Scientist: The target is a Pcc1-like subunit of the KEOPS complex from Halobacteria, and the binder is an 85-residue minibinder.

Target sequence: MSSHDATLEFDYETPSRAELVATSVAREIGEIDDERSRTILERDGSCVRIDIDAEDVVALRAALNTWFSLVDVAERAADAGEAVLTAQ

Starting binder: SKLIFLGHFIDRETGNIYAVLRYEDGRGAVLMDNPEDEEPWEVLFEVEDEELAKKLFKIIKRGVEEEGLTAEEAIKLAEEFLKNQ

Folding the sequences together gives this model.
Amino acid sequence: MSSHDATLEFDYETPSRAELVATSVAREIGEIDDERSRTILERDGSCVRIDIDAEDVVALRAALNTWFSLVDVAERAADAGEAVLTAQ
Amino acid sequence: SKLIFLGHFIDRETGNIYAVLRYEDGRGAVLMDNPEDEEPWEVLFEVEDEELAKKLFKIIKRGVEEEGLTAEEAIKLAEEFLKNQ
């Protein structure tokens, strides 16, 4: 396997926010993984961890940029949900 | 070598991705990637301490997302912070 790997280790303010982010991005794992990279997603409390193992630096860069985009969307969705709850 | 990414944001004006990471030896870095460039990831800052990297990253992120700065302007603020350390 490739020597190109990276970990995303995102700590959130609450376990609830981490769960929202993790659940949102988990739906995309089957759509992203391919023969050039593999991804493992885990959540422990308020921390979301994404481990990426890629064939080469090009595949690693592509995977990282895709995951950064998906996490950004998930975080914005979590913000919207939290704003609704807080407004109650 | 293992890179551990601790945070990121996307500058919507440019599409560039900014990330903060630590190395296994405790050093930190702030990176930028322009998806249209052939070369991956540009190192904006590389510092001896993960916490300093996080501070530099937060200055850039806050400048872009909350203070209406361009990424270039926010990076200059981070550079000035670093000079005063």

What is the site like?

Colleague: It combines an exposed target strand, Asp5 to Phe10, with a helical face running from Val57 to Arg76. The binder's first strand pairs with that strand, while its sheet and a loop cover the helical face. All structures and binding effects here are computed, not measured.

Scientist: Does the binder gain or lose affinity with threonine in place of Ile4?

Colleague: Neither; predicted affinity is conserved. On the binder's first strand, Ile4 rests against target Glu9, and threonine keeps that contact while adding target Thr7. Both side chains are beta-branched, which suits a strand. The mutation is not carried forward.

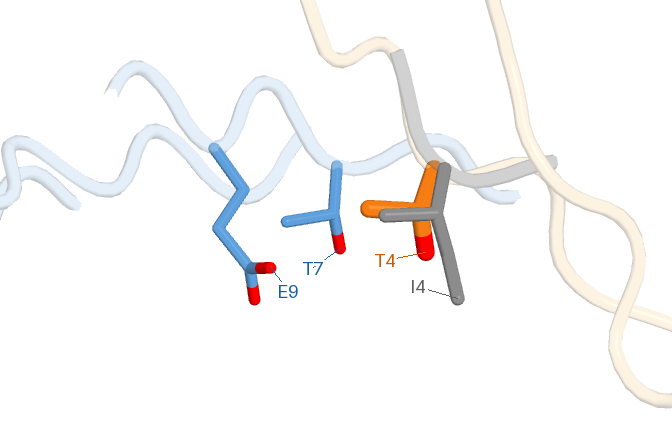
Threonine in place of Ile4 beside target Thr7 and Glu9, with the old side chain gray, the new one orange and target residues blue. Only one of the repeated predictions is pictured each time, with dashes for its possible hydrogen bonds; some don't hold up in repeat predictions, and the text doesn't count them.

Scientist: Does aspartate in place of Gly7 tighten or loosen the complex?

Colleague: It tightens the modelled complex, and this design becomes the parent sequence. Gly7, on the second strand, only grazes target Phe10. Aspartate sits near the like charge of target Glu75, which hardly explains a gain. The benefit may be indirect: binder His8 now touches target Asp72, and binder Glu39 makes a backbone hydrogen bond with target Arg61, though binder Pro40 loses its packing there.

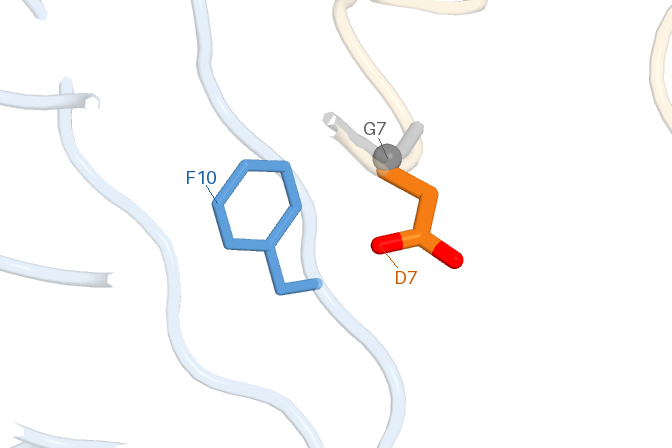
Aspartate in place of Gly7, with target Phe10.

Scientist: Can you tell me whether leucine in place of Ile10, with valine in place of Ala19, improves or worsens binding?

Colleague: The pair worsens predicted binding. Ile10, on the second strand, lies against target Asp72, whereas leucine finds no lasting contact. Position 19, on the third strand, meets target Phe68 either way. The binder also loses hydrogen bonds to target Asn65 and Arg61. Neither mutation can be blamed alone.

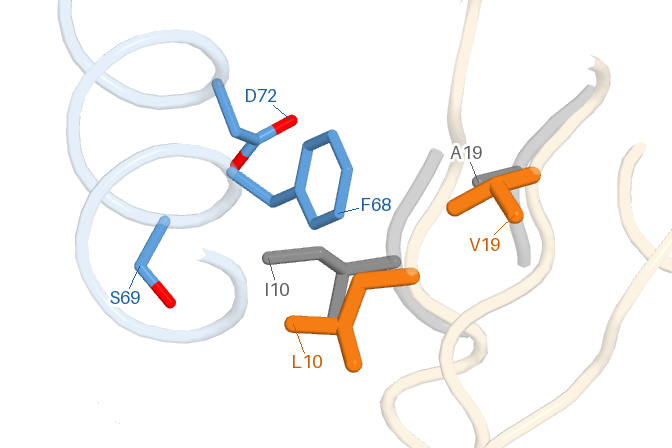
Leucine in place of Ile10 and valine in place of Ala19, with target Phe68, Ser69 and Asp72.

Scientist: Would the binder bind better or worse with phenylalanine in place of Ile17?

Colleague: Worse, the prediction suggests. Both residues reach from the third strand to target Asn65 and Phe68, but binder Glu39 loses its hydrogen bond to target Arg61. The larger ring may fit this space less comfortably.

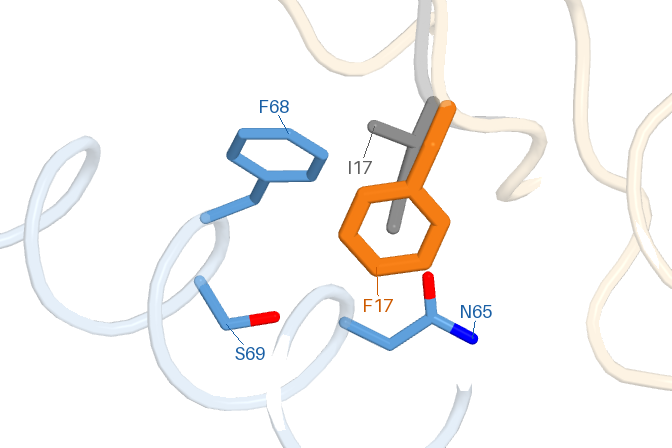
Phenylalanine in place of Ile17, with target Asn65, Phe68 and Ser69.

Scientist: Explain whether a design with glutamine in place of Leu3 and leucine in place of Pro40 gains or loses affinity.

Colleague: Neither; computed affinity holds, and the parent sequence stays. Position 3 pairs with target Thr7 through its backbone, which glutamine does equally well. In the loop, Pro40 only brushes target Arg61, while leucine packs against both Val57 and Arg61. Binder His8, however, loses contact with target Asp72.

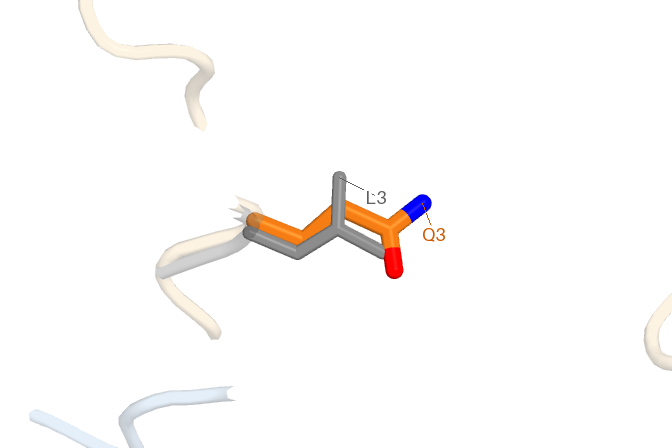
Glutamine in place of Leu3, with no target residue close enough to draw.

Scientist: In the model, does leucine in place of His8, with aspartate in place of Arg12, tighten or loosen the complex?

Colleague: It loosens the modelled complex. His8 hydrogen-bonds to the backbone of target Phe68 and touches Val71 and Asp72 as well. Leucine cannot make that bond and reaches only target Phe10 and Phe68. In the nearby loop, position 12 trades a salt bridge with target Asp72 for one with Arg76. Losing the polar ring may be the cost, but the two mutations are not separated.

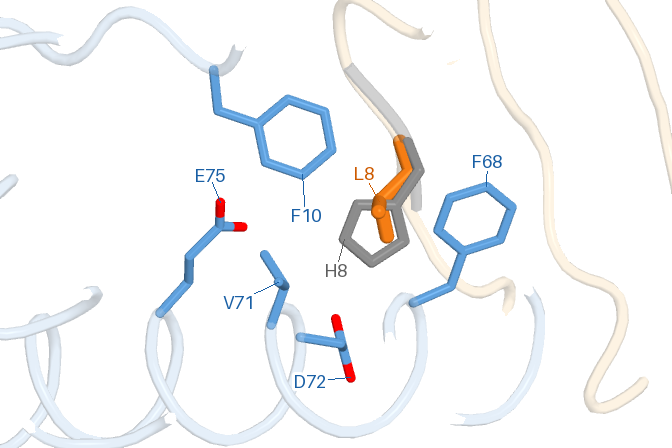
Leucine in place of His8, with target Phe10, Phe68, Val71, Asp72 and Glu75.

Scientist: Does aspartate in place of Glu42 improve or worsen binding?

Colleague: Neither; it looks neutral in the prediction and is not kept. This fifth-strand position has no persistent target contact with either residue, and the charge is unchanged.

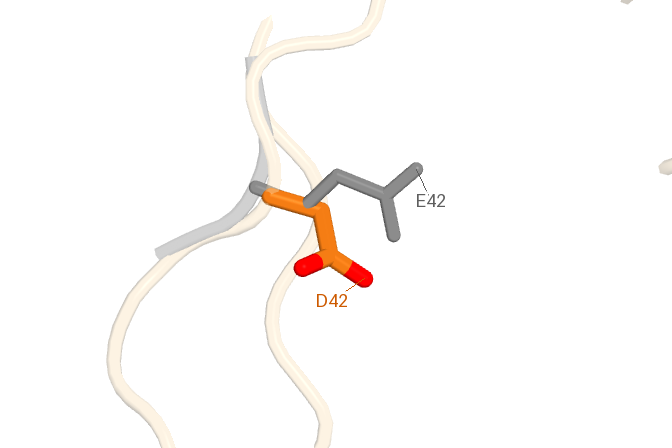
Aspartate in place of Glu42, with no target residue near enough to show.

Scientist: Would binding be better or worse with tyrosine in place of Arg22?

Colleague: Much worse, as predicted, and the binder adopts a different pose. Arg22, on the third strand, forms a salt bridge with target Glu9. Uncharged tyrosine makes no stable contact, so that charge pair may help position the binder.

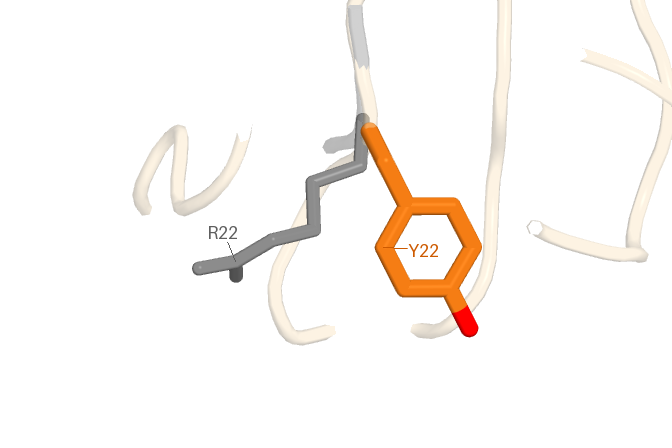
Tyrosine in place of Arg22, with the old binder laid onto the new pose and no target residue close enough to draw.

Scientist: Is affinity gained or lost with proline in place of Leu6 and tyrosine in place of His8?

Colleague: The design gains predicted affinity and becomes the parent sequence. Tyrosine retains histidine's packing against target Phe68, Val71 and Asp72 and extends it to Phe10 and Glu75. It gives up the hydrogen bond to the Phe68 backbone but forms others with Glu75 and the Asp72 backbone. A ring tipped with a hydroxyl suits this partly greasy, partly acidic patch. Loop position 6 only skims target Glu9 and Phe10 either way, and the credit belongs to the pair.

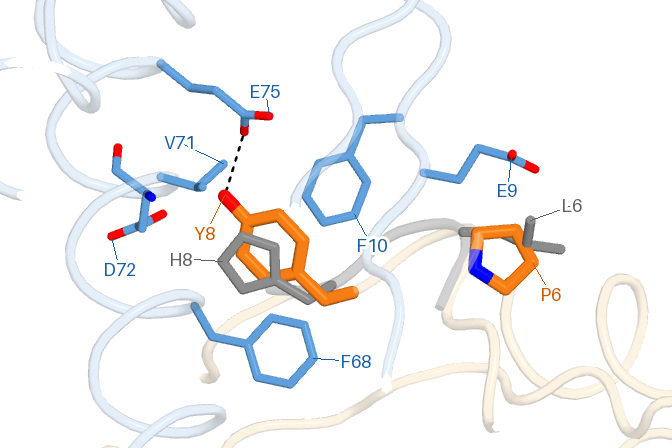
Tyrosine in place of His8 and proline in place of Leu6, with target Glu9, Phe10, Phe68, Val71, Asp72 and Glu75.

Scientist: Does glycine in place of Pro6, with valine in place of Asp33, tighten or loosen the complex?

Colleague: It loosens the modelled complex greatly, leaving no reliable pose. Asp33, on the fourth strand, has a salt bridge with target Arg61 and a hydrogen bond to Asn65, neither of which valine's side chain can supply. Glycine also makes the loop more flexible. Either mutation, or both, could be responsible.

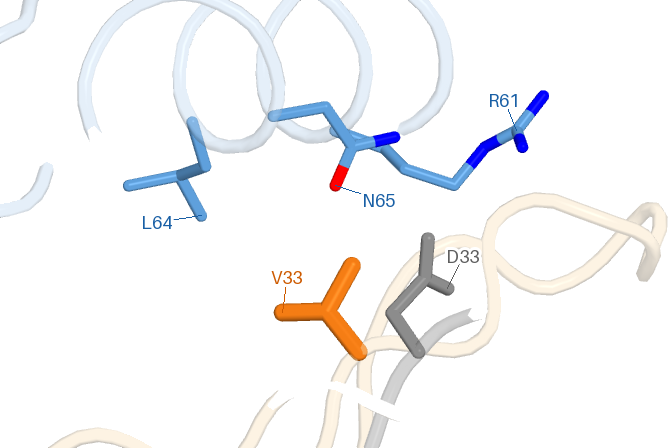
Valine in place of Asp33, with target Arg61, Leu64 and Asn65.

Scientist: Can you tell me whether alanine in place of Trp41 improves or worsens binding?

Colleague: It sharply worsens predicted binding, and the binder's placement becomes uncertain. Trp41 extends from a loop to lie against target Arg61 and Phe68. A methyl group probably leaves too much of that surface uncovered.

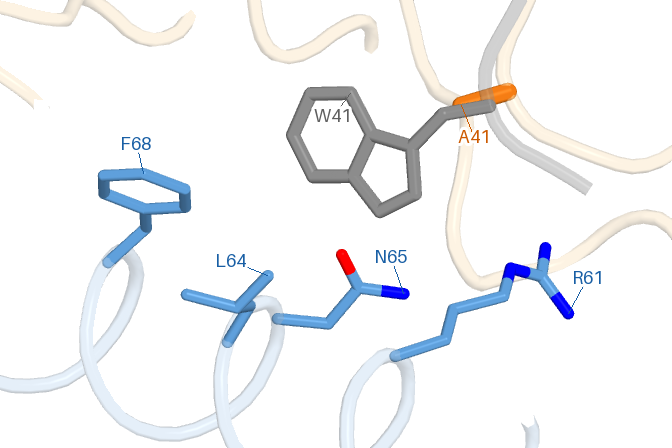
Alanine in place of Trp41, laid onto the earlier design's pose, with target Arg61, Leu64, Asn65 and Phe68.

Scientist: Would the binder do better or worse with asparagine in place of Ile10?

Colleague: Worse, according to the model. Asparagine keeps the packing against target Asp72 and even adds a hydrogen bond to it, while binder Lys2 comes near the like charge of target Arg49. Since the leucine-containing design also falls behind, isoleucine's beta-branched shape may matter more here than a new polar bond.

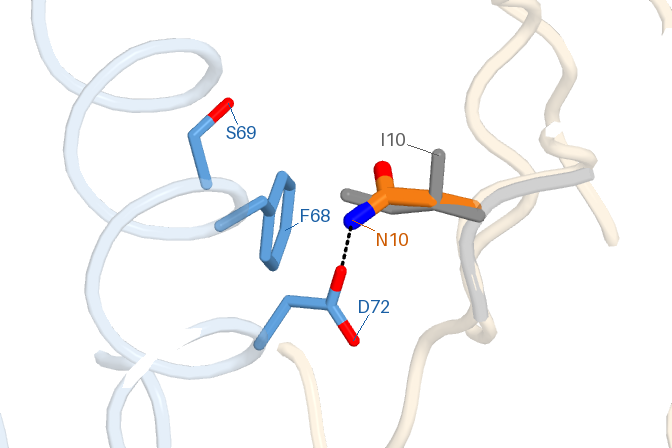
Asparagine in place of Ile10, with target Phe68, Ser69 and Asp72.

Scientist: Does the design with alanine in place of Pro6 gain or lose affinity?

Colleague: It loses predicted affinity. Both residues make only glancing contact with target Glu9 and Phe10. Along the binder's first strand, Leu3 lets go of target Ala6 and Ile4 picks up Glu9. Proline may help by restraining the loop that follows this strand.

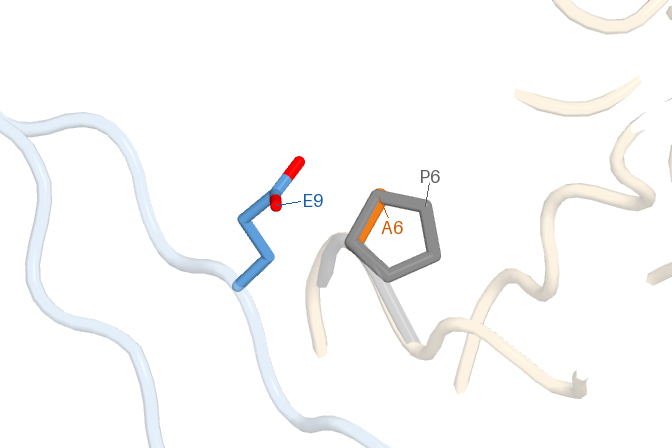
Alanine in place of Pro6, with target Glu9.

Scientist: In the computational model, does tyrosine in place of Leu31 tighten or loosen the complex?

Colleague: It tightens the modelled complex, making this the new parent sequence. Neither residue at this fourth-strand position touches the target consistently, so direct contacts don't explain it. Binder Pro35 gains contact with target Asn65 and binder Trp41 leaves target Phe68, suggesting that the loop settles differently.

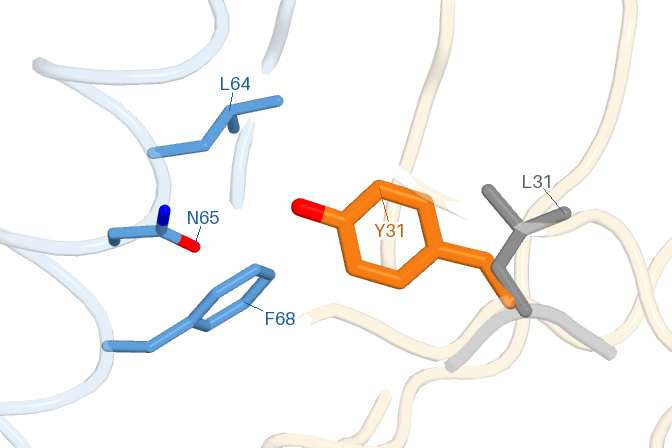
Tyrosine in place of Leu31, with target Leu64, Asn65 and Phe68.

Scientist: Does histidine in place of Pro35, with tyrosine in place of Trp41, improve or worsen binding?

Colleague: Together they worsen predicted binding. Histidine loses proline's contact with target Asn65. Tryptophan now spans target Val57 and Arg61, whereas tyrosine reaches only Arg61. Binder Asn34 and Asp37 also lose their backbone hydrogen bonds with that arginine. The loop's fit seems disturbed, though either mutation could be the cause.

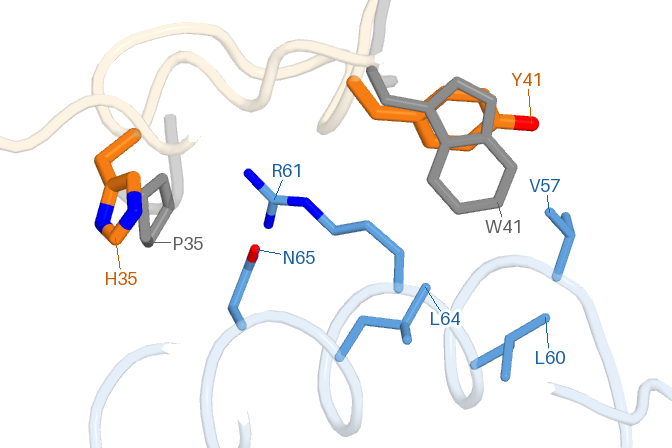
Tyrosine in place of Trp41 and histidine in place of Pro35, with target Val57, Leu60, Arg61, Leu64 and Asn65.

Scientist: Would binding be better or worse with isoleucine in place of Pro6?

Colleague: It is expected to be worse. Isoleucine, like proline, scarcely meets target Glu9 and Phe10, and binder Leu3 loses its backbone pairing with target Asp5. With both a small and a bulky replacement falling short, proline's backbone constraint looks more important than size.

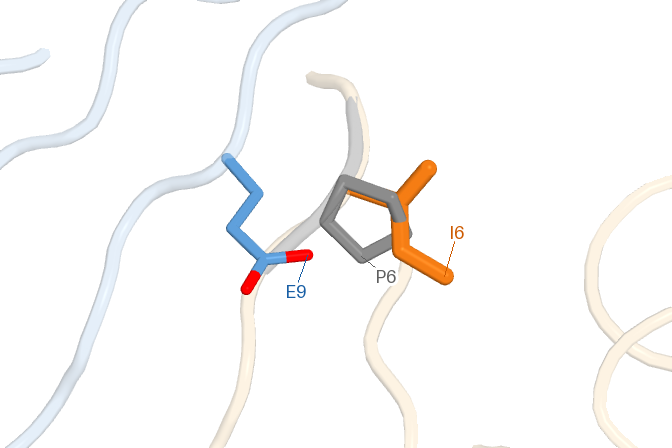
Isoleucine in place of Pro6, with target Glu9.

Scientist: Explain whether isoleucine in place of Phe5 gains or loses affinity.

Colleague: Neither; modelled affinity is about the same, so the parent sequence stands. Isoleucine preserves the first strand's backbone bonds with target Thr7 and Glu9. It still packs against target Leu8, Leu64 and Phe68, losing only Ala6. This hydrophobic pocket apparently does not require a ring.

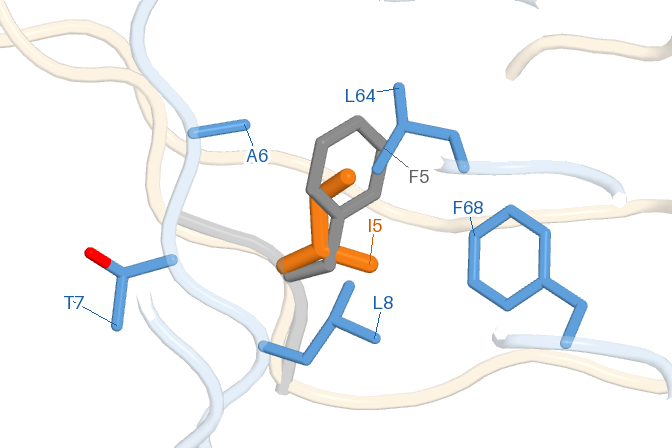
Isoleucine in place of Phe5, with target Ala6, Thr7, Leu8, Leu64 and Phe68.

Scientist: Does serine in place of Ile17 tighten or loosen the complex?

Colleague: It loosens the predicted complex considerably. Small, polar serine hardly reaches target Asn65 and Phe68, which isoleucine covers. Those two residues also lose their contacts with binder Pro35 and Phe5, respectively. Taken with the phenylalanine result, this suggests a space suited to a medium-sized hydrophobic side chain.

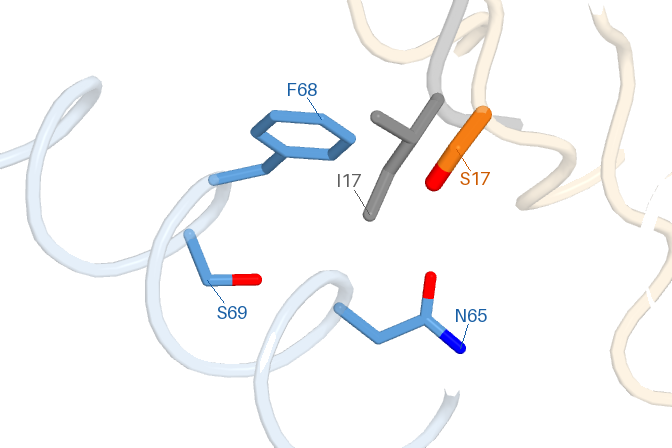
Serine in place of Ile17, with target Asn65, Phe68 and Ser69.

Scientist: Can you tell me whether leucine in place of Phe5, with lysine in place of Arg12, improves or worsens binding?

Colleague: The pair worsens predicted binding severely, and no dependable pose emerges. In the parent sequence, Phe5 fills the pocket formed by target Ala6, Leu8, Leu64 and Phe68, and Arg12 forms a salt bridge with target Asp72. Both mutations look conservative, and isoleucine is tolerated at position 5, so the contacts don't explain the size of the loss or which mutation causes it.

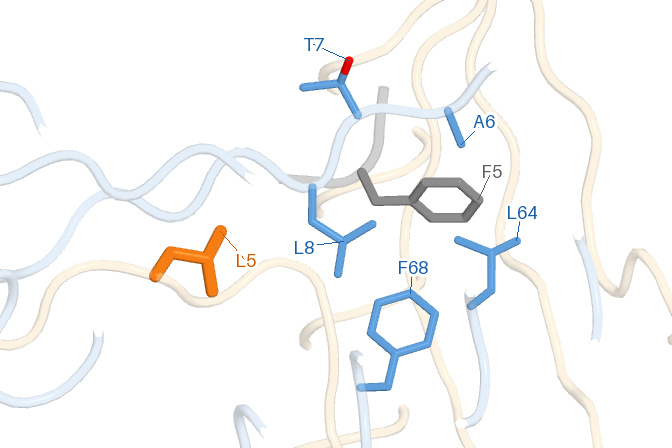
Leucine in place of Phe5, laid onto the earlier design's pose, with target Ala6, Thr7, Leu8, Leu64 and Phe68.

Scientist: Which design is best overall?

Colleague: The one with proline in place of Leu6, aspartate in place of Gly7, tyrosine in place of His8 and tyrosine in place of Leu31. It is predicted to bind far better than the starting binder, with a confidently modelled interface.

Its sequence is: SKLIFPDYFIDRETGNIYAVLRYEDGRGAVYMDNPEDEEPWEVLFEVEDEELAKKLFKIIKRGVEEEGLTAEEAIKLAEEFLKNQ

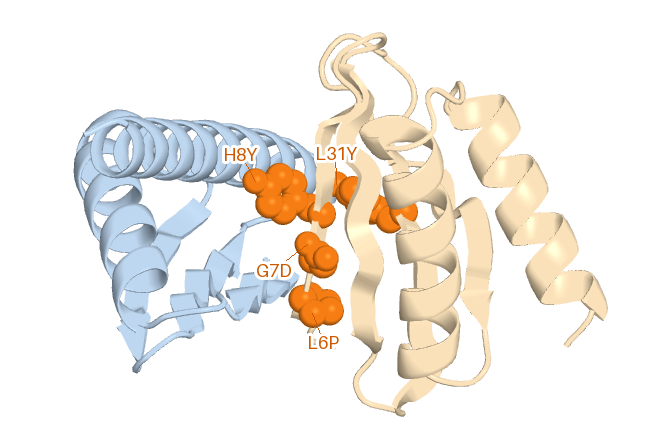
The whole final complex, with the target pale blue, the binder pale orange and side chains that differ from the start as orange spheres.

Scientist: What does this target want from a binder?

Colleague: The predictions favor a strand that pairs with target Asp5, Thr7 and Glu9, with hydrophobic packing around target Phe68. On the binder, that means phenylalanine or isoleucine at position 5 and isoleucine at 17. They favor Tyr8 reaching target Glu75, alongside Pro6, and Ile10 against target Asp72. Around target Arg61, the best design uses the charge of Asp33, loop backbone hydrogen bonds and the broad ring of Trp41. Binder Asp7 and Tyr31 seem to help indirectly.

The predictions argue against shrinking binder Trp41 or Ile17, putting a large ring at 17, or replacing Pro6. Tyrosine in place of Arg22 is also disfavored, although that arginine's salt bridge is not among the final contacts. An extra contact alone is no assurance of better predicted binding, as asparagine at position 10 shows.